Side-chain changes in a nanobody designed against TsaB

The target is TsaB from Candidatus Levybacteria, the dimerization subunit of the tRNA threonylcarbamoyltransferase complex. The sequence used here may cover just one domain of the protein.

Target sequence: MRNLLIIDTSDNKTIKIALEIDGRKEIVISDSKKLKSQTCLITIKQILEKKNLKPEDLSEIKVNKGPGSFTGLRVGISIANTFSHFLKIPVNGRKIGEIEEPVYN

The site is mostly helical, mixing hydrophobic side chains with polar and charged ones, and takes in a few loop residues. The binder is a nanobody of 119 residues that meets it with all three CDR loops and part of the framework.

Starting nanobody: QVQLVESGGGLVQAGGSLRLSCAASGYTDGILGMGWYRQAPGKERELVAGIISVEGSTYYADSVKGRFTISRDNAKNTVYLQMNSLKPEDTAVYYCAADAVDKGGRPYWGQGTQVTVSS

Structure prediction before any mutation:
């Protein structure tokens, strides 16, 4: 089963999280709030729980690396890198263990 | 900034148990995961166990599965490593680490605590 988590925090005002399960995609968009990293983590938890999935069930992560807002990109990329680190899954098709880096403007 | 304070290391006989603690302070809202690494003399630092703040998913190195348990007290921003059935091969400096948003997912490190397992 291919479970793809997609993280887009490139915009300062919104957090977009999608979960693609064997090619079928569900998208959740949240307003950016205080503690943006916690909002992003909660949103990821909620979309996984809705599909009865745990983070260990993810097979890969895609994250919007930019160009975009420095502050926004840092949140999403940091979460993606942490998940890759502990779950041993690739980010943006990179080799496991390779950190994704943002592209700033 | 995140500060990590470790405790619980020491000398123990093979087959014994130890519990390591690591308390995080400072900007803890940006902590995405916490874990324990170890480094034996002449060896590279290796990830031993980790826990992700979302849902509490855990990772264990094969060499410690079934013997070590990582847990987290979210109210205290503290992570624990319960180490049972210790072997001389577990002898190392154990480091607490916290992956954080402000470092792009790279960890903050604790000072390290020595664990020595004698035969």
């Amino acid at each position: 089963m291919r479970n793809l988590l997609i993280i887009d925090t490139s915009d300062n005002k919104t957090i977009k999280i999608a979960l693609e399960i064997d090619g079928r995609k569900e998208i959740v968009i949240s307003d950016s709030k205080k503690l943006k990293s916690q909002t992003c983590l909660i949103t990821i938890k909620q979309i996984l729980e809705k599909k009865n999935l745990k983070p260990e069930d993810l097979s890969e992560i895609k994250v919007n690396k930019g160009p975009g807002s420095f502050t926004g990109l840092r949140v999403g990329i940091s979460i993606a890198n942490t998940f890759s680190h502990f779950l041993k899954i690739p980010v943006n098709g990179r080799k496991i263990g390779e950190i994704e880096e943002p592209v700033y403007n | 900034q995140v500060q990590l304070v470790e405790s619980g290391g020491g000398l123990v006989q093979a087959g014994g148990s130890l519990r390591l603690s690591c308390a995080a302070s400072g900007y803890t809202d940006g902590i995405l995961g916490m874990g324990w690494y170890r480094q034996a003399p002449g060896k590279e630092r290796e990830l031993v166990a980790g826990i992700i703040s979302v849902e509490g998913s855990t990772y264990y190195a094969d060499s410690v599965k079934g013997r070590f348990t990582i847990s987290r007290d979210n109210a205290k921003n503290t992570v624990y490593l319960q180490m049972n059935s210790l072997k001389p091969e577990d002898t190392a400096v154990y480091y607490c680490a916290a992956d954080a948003v402000d470092k792009g997912g790279r960890p903050y490190w604790g000072q390290g605590t020595q664990v020595t397992v004698s035969s």

All structures and binding effects described here are computational predictions, not experimental findings. Residues are numbered sequentially along each chain, without an antibody numbering scheme. Each mutant is made from, and compared with, the best design so far, called the parent.

When L32H is introduced into CDR1 of the starting design, predicted binding declines. The leucine rests against target S78, I79 and T82. The histidine mutant cannot be placed reliably on the target, so its contacts are unknown, though the rigid ring may fit this spot poorly. The parent keeps L32.

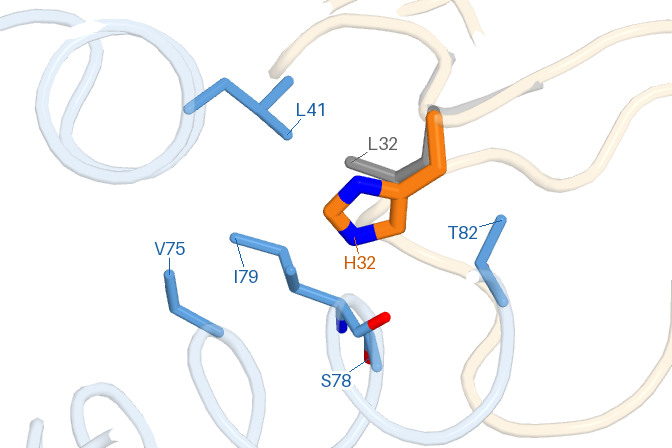
L32H overlaid on the parent's pose near target S78, I79 and T82, with the old side chain gray, the new one orange and target residues blue. Dashes in these pictures mark polar contacts in a single prediction; the description keeps to bonds found in a majority of the models.

The V54Q mutant is predicted to bind less strongly. In the parent, this CDR2 valine only grazes target L41 and K45, and the mutant has no trustworthy bound structure. A longer, polar side chain may be unwelcome beside the target's leucine, but such light contact does little to explain the loss. V54 stays.

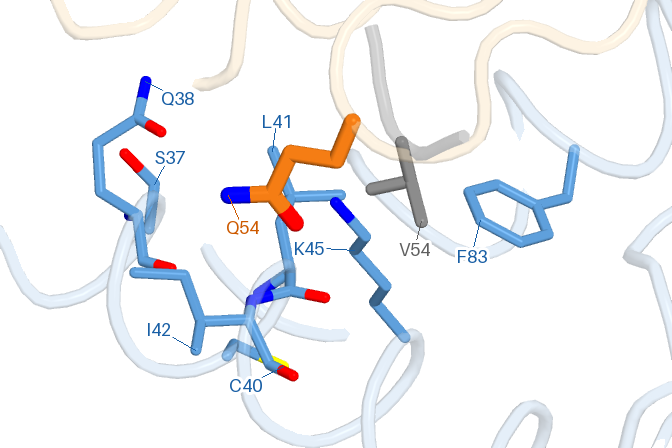
V54Q overlaid on the parent's pose near target L41, I42 and K45.

V101I is expected to make the nanobody a looser binder than the parent. In CDR3, V101 nestles against target R74, V75 and S78, and its backbone hydrogen bonds to that serine. Isoleucine adds just one carbon, so the loss suggests limited room, although the mutant's position is too uncertain to confirm a clash. The valine is retained.

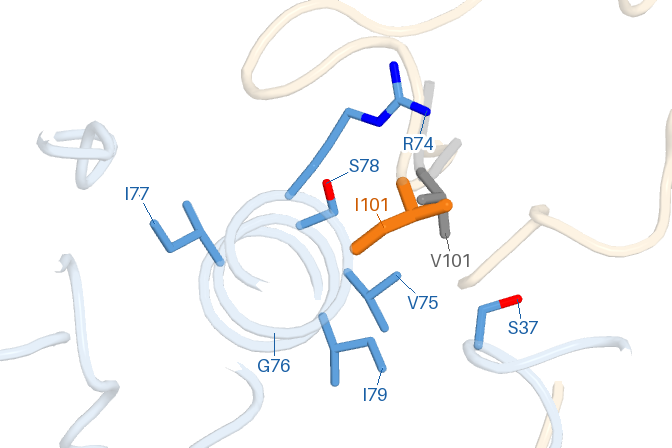
V101I overlaid on the parent's pose near target R74, V75 and S78.

When R106N is introduced, modelled binding weakens. This CDR3 arginine lies against target I99 and forms a salt bridge with target E101. No dependable complex emerges for the mutant, but a short, neutral asparagine cannot form that bridge, which plausibly accounts for the loss. R106 remains.

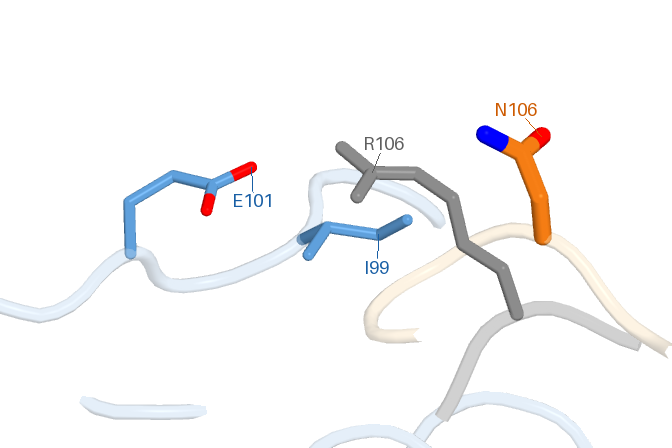
R106N overlaid on the parent's pose beside target I99 and E101.

The D99Y mutant is predicted to bind far more strongly. The CDR3 aspartate touches target T82 and hydrogen bonds to target H85, whereas the tyrosine spreads across target T82, H85 and F86. The likely advantage is that a broad ring covers these side chains without the cost of stripping water from a charged group. This mutant becomes the parent.

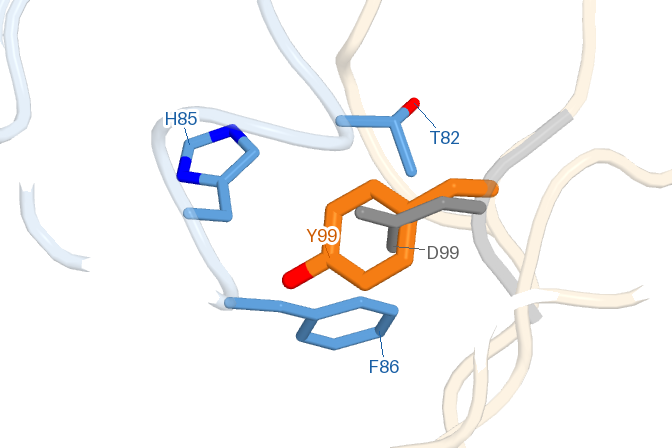
D99Y beside target T82, H85 and F86.

S57Y is expected to leave binding neither tighter nor looser. The CDR2 serine contacts target P55, and the tyrosine extends to target E56 and L87 as well. Meanwhile, binder E55 loses its contact with target P55, which may offset the gain. The substitution is not adopted here.

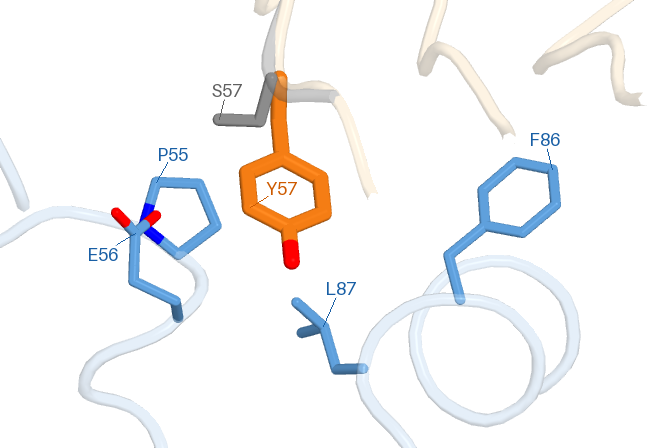
S57Y near target P55, E56, F86 and L87.

When I52R is introduced, predicted binding falls sharply. This CDR2 isoleucine sits against target F83 and F86, and the arginine mutant has no reliable placement. Pushing a long, charged side chain into a hydrophobic contact is probably costly, since the charge must give up some of its water. The parent is unchanged.

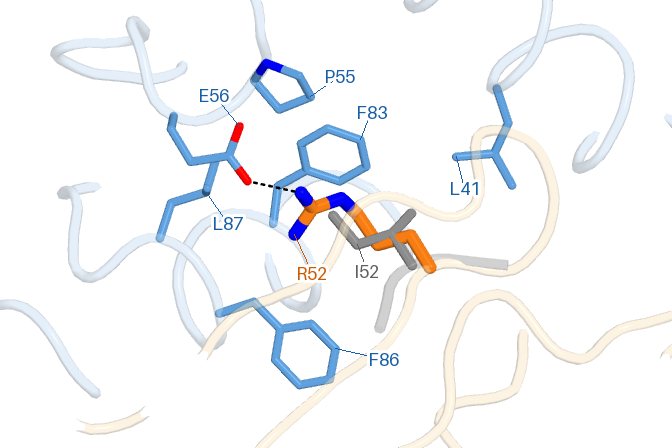
I52R near target F83, F86 and L87.

The I52L/S57Y mutant is predicted to bind more strongly. Leucine keeps the isoleucine's contacts with target F83 and F86. Where the serine met only target P55, the tyrosine also covers E56, F86 and L87 and hydrogen bonds to the F86 backbone. Other contacts shift too: binder L47 gains target H85, for example, while binder Y59 loses target F86.

Since S57Y alone made little difference in the same parent, the leucine appears to matter, perhaps by letting the ring settle closer. I52L is not tested alone, however, so the benefit may require both. The pair is carried forward.

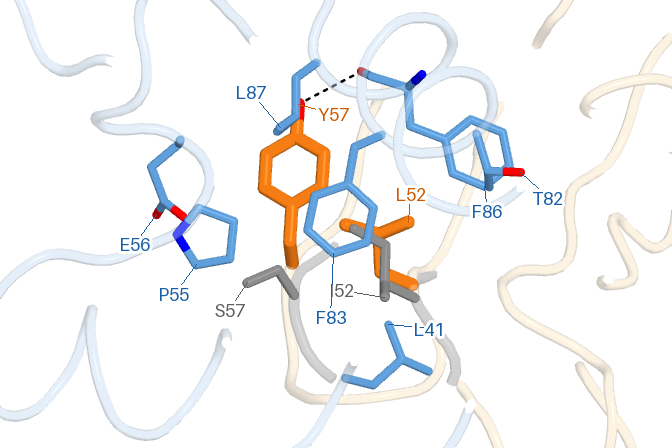
I52L/S57Y with target P55, E56, F83, F86 and L87.

Y99H/R106Y is expected to make a looser binder than the new parent. Histidine still touches target T82, H85 and F86, but lacks the hydrogen bond to H85 that binder Y99 makes in this parent. Tyrosine at binder position 106 keeps contact with target I99 but gives up the salt bridge to target E101. Either loss could be responsible, though the second echoes R106N. Neither substitution is kept.

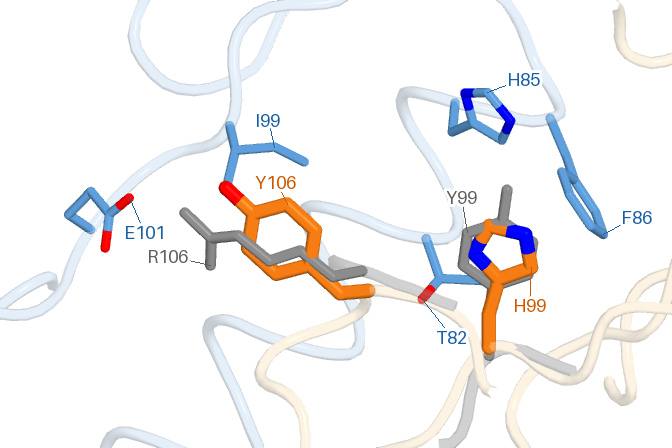
Y99H/R106Y with target T82, H85, F86, I99 and E101.

When D29F/V54I is introduced, computed binding holds steady. In CDR1, the backbone hydrogen bond from D29 to target Q38 disappears, and the phenylalanine finds no lasting partner. In CDR2, isoleucine adds target I44 to the valine's contacts with K45 and F83. The effects may cancel or may both be small, and the parent stays as it is.

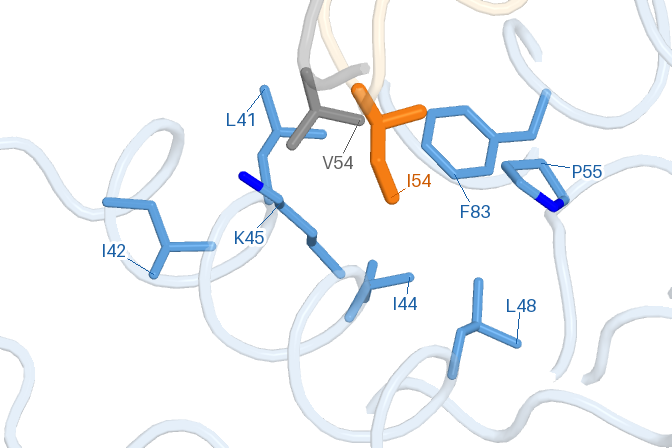
V54I near target I44, K45 and F83.

The E55V mutant is predicted to bind more strongly. The CDR2 glutamate leans on target K45 without forming a salt bridge. Valine keeps that contact and adds target P55 and F83, while neighboring binder V54 picks up target I42 and binder L32 loses target L41. A nearby lysine can make an acid look like the natural choice, but its hydrocarbon stem, together with the proline and phenylalanine, seems to suit a compact hydrophobic residue better. V55 joins the parent.

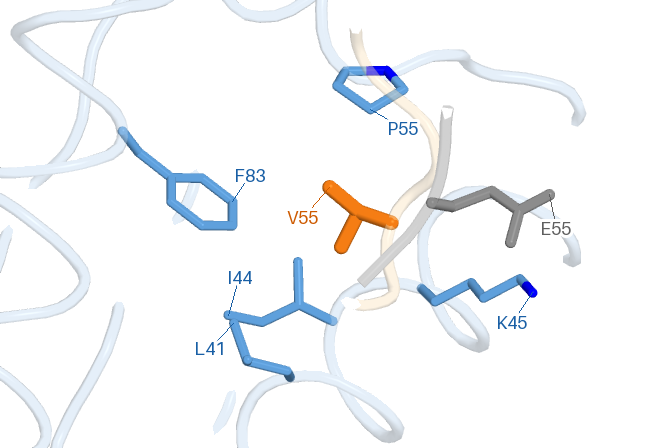
E55V beside target K45, P55 and F83.

Y57F is expected to make the nanobody neither a tighter nor a looser binder. Both rings contact target P55, E56, F86 and L87, suggesting that the tyrosine's hydroxyl contributes little in this parent. Y57 is retained.

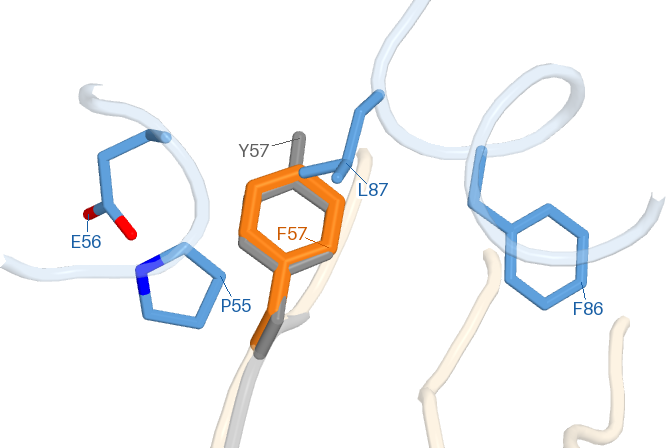
Y57F with target P55, E56, F86 and L87.

When Y59W is introduced into CDR2, predicted binding stays about the same. Either ring rests on target K88, so the larger one finds no additional partner. Elsewhere, binder V101 gains target R74 and binder L47 loses target H85, with no evident net effect. The parent keeps Y59.

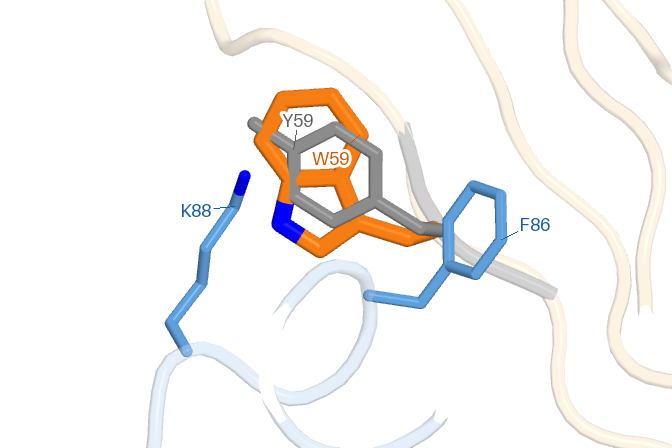
Y59W near target F86 and K88.

The L52V mutant is predicted to bind about as strongly as the parent. Valine, though smaller, still reaches target F83 and F86. Taken with the isoleucine and arginine results, this suggests that hydrophobic character matters more here than exact shape. L52 stays.

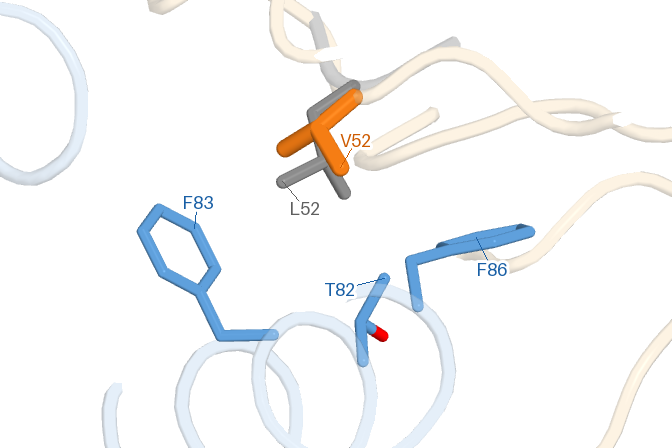
L52V beside target T82, F83 and F86.

G50Y/Y57W is expected to make a much looser binder. The CDR2 glycine only skims target F86, and the tyrosine that replaces it presses against that ring. Tryptophan at binder position 57 keeps target P55 but trades E56, F86 and L87 for K45, L48 and F83. Binder V54 also loses target L41 and K45. The added bulk seems to displace CDR2, but neither substitution is tested alone, so the blame cannot be divided. Both are discarded.

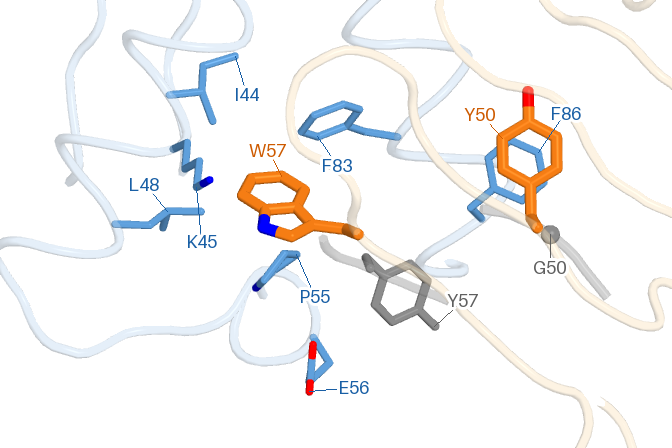
G50Y/Y57W with target K45, L48, P55, F83 and F86.

When G33L/D102E is introduced, modelled binding drops steeply. In CDR1, the glycine hardly meets target F86, whereas leucine contacts both T82 and F86. In CDR3, the aspartate's glancing contact with target R74 gives way to a hydrogen bond from the glutamate's backbone. Among other shifts, binder L52 loses target F86 and binder L47 loses target H85, so the new leucine may wedge existing contacts apart. The pair is dropped.

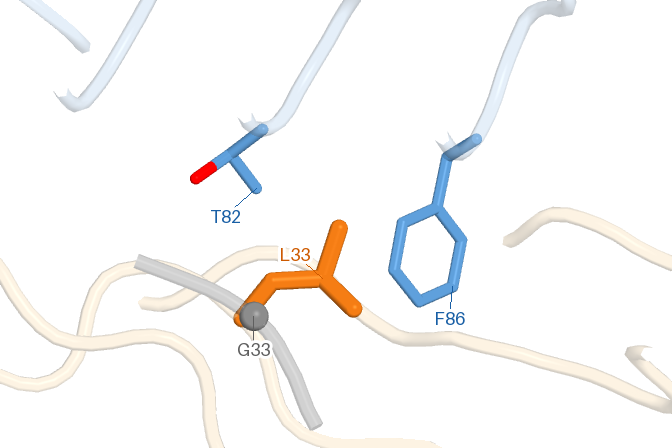
G33L beside target T82 and F86.

The D102E mutant is predicted to bind about as strongly as the parent. Glutamate, like aspartate, only brushes target R74, and new contacts between binder D29 and target S37 bring no apparent benefit. This points to G33L as the main cause of the preceding loss, although the two substitutions could interact. D102 is kept.

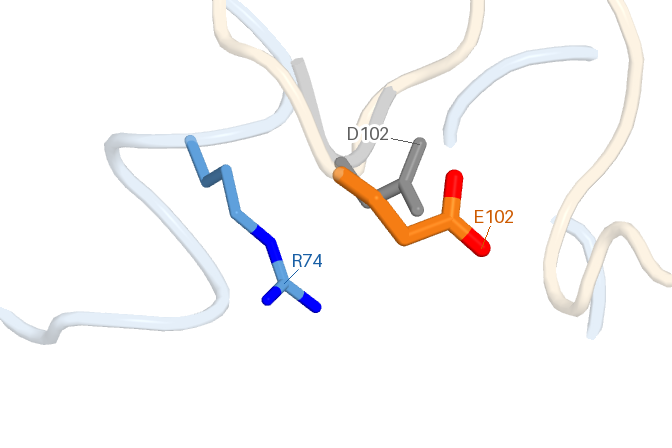
D102E near target R74.

Y57D is expected to make the nanobody a far looser binder. Of the tyrosine's contacts with target P55, E56, F86 and L87, aspartate retains the packing against P55 alone, and it brings a negative charge close to E56. Serine did about as well as tyrosine here in an earlier parent, so repulsion probably matters beyond the loss of the ring. Y57 remains.

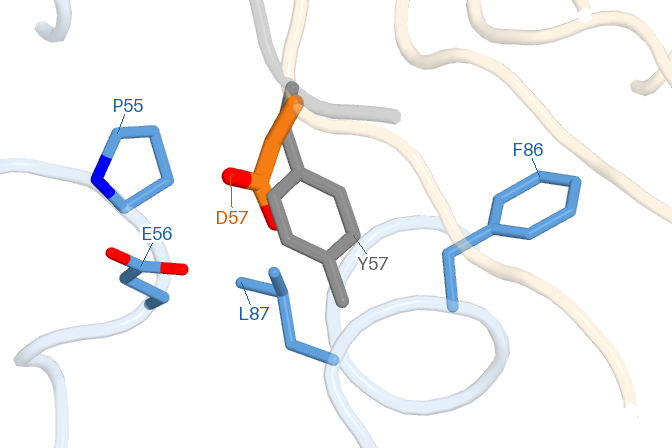
Y57D with target P55, E56, F86 and L87.

When L32N is introduced, predicted binding holds steady. Asparagine keeps the leucine's contacts with target I79 and T82 and replaces packing against target S78 with a hydrogen bond. The backbones of binder V101 and G104 lose their own bonds to that serine, so the exchange may roughly balance. Polarity alone is therefore an unlikely explanation for the L32H result, which may reflect shape or the different parent. L32 is retained.

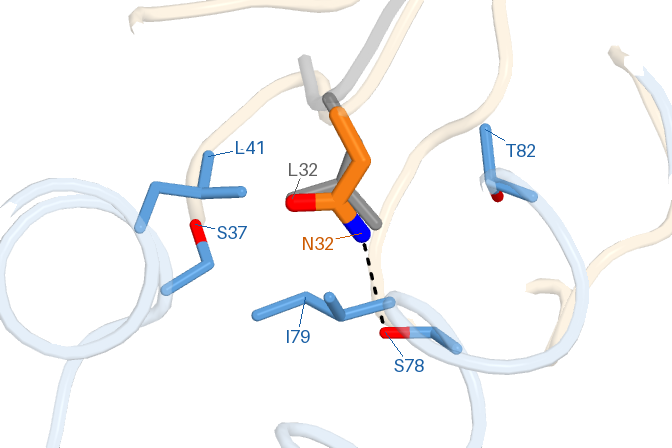
L32N near target S78, I79 and T82.

The best design overall carries I52L/E55V/S57Y/D99Y and is predicted to bind far more strongly than the starting nanobody, with a confidently modelled interface.

Final nanobody: QVQLVESGGGLVQAGGSLRLSCAASGYTDGILGMGWYRQAPGKERELVAGILSVVGYTYYADSVKGRFTISRDNAKNTVYLQMNSLKPEDTAVYYCAAYAVDKGGRPYWGQGTQVTVSS

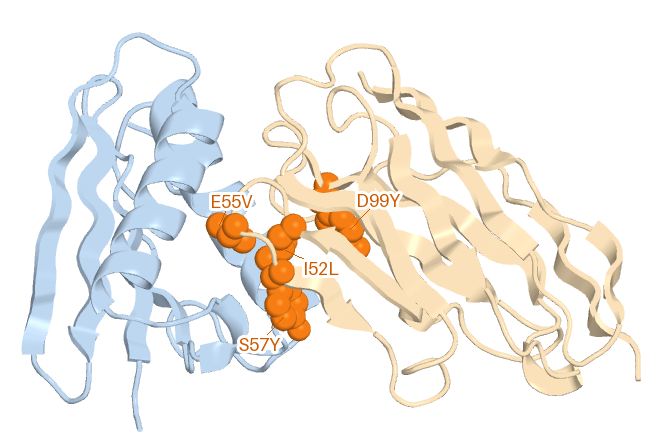
The whole final complex, with the target pale blue, the binder pale orange and the side chains of I52L/E55V/S57Y/D99Y as orange spheres.

Against this target, the predictions favor covering the helical surface around target T82, F83, H85 and F86 with aromatic and aliphatic side chains. Tyrosine at binder position 99 gives the largest predicted gain. In CDR2, the preference is for a modest aliphatic residue at 52, valine at 55, and tyrosine or phenylalanine at 57, where the benefit of tyrosine appears only alongside I52L. Small hydrophobic residues also suit binder position 54.

Around this core, the predictions favor keeping binder R106 opposite target E101, and valine at binder position 101. The final model also has hydrogen bonds from binder Y37 to target H85 and from the CDR3 backbone to target S78 and N81, and binder L47 lies against target H85 and F86, though these contacts are not tested in isolation. The binder tolerates asparagine at 32, tryptophan at 59 and glutamate at 102 without predicted gain.

The binder changes that the predictions most disfavor are arginine at 52, against the target's phenylalanines, and aspartate at 57, beside target E56. Histidine at binder position 32, glutamine at 54 and isoleucine at 101 carry smaller penalties. Binder G33 and G50 are probably best left small, since both double mutants that enlarge one of them against target F86 are predicted to bind much more weakly.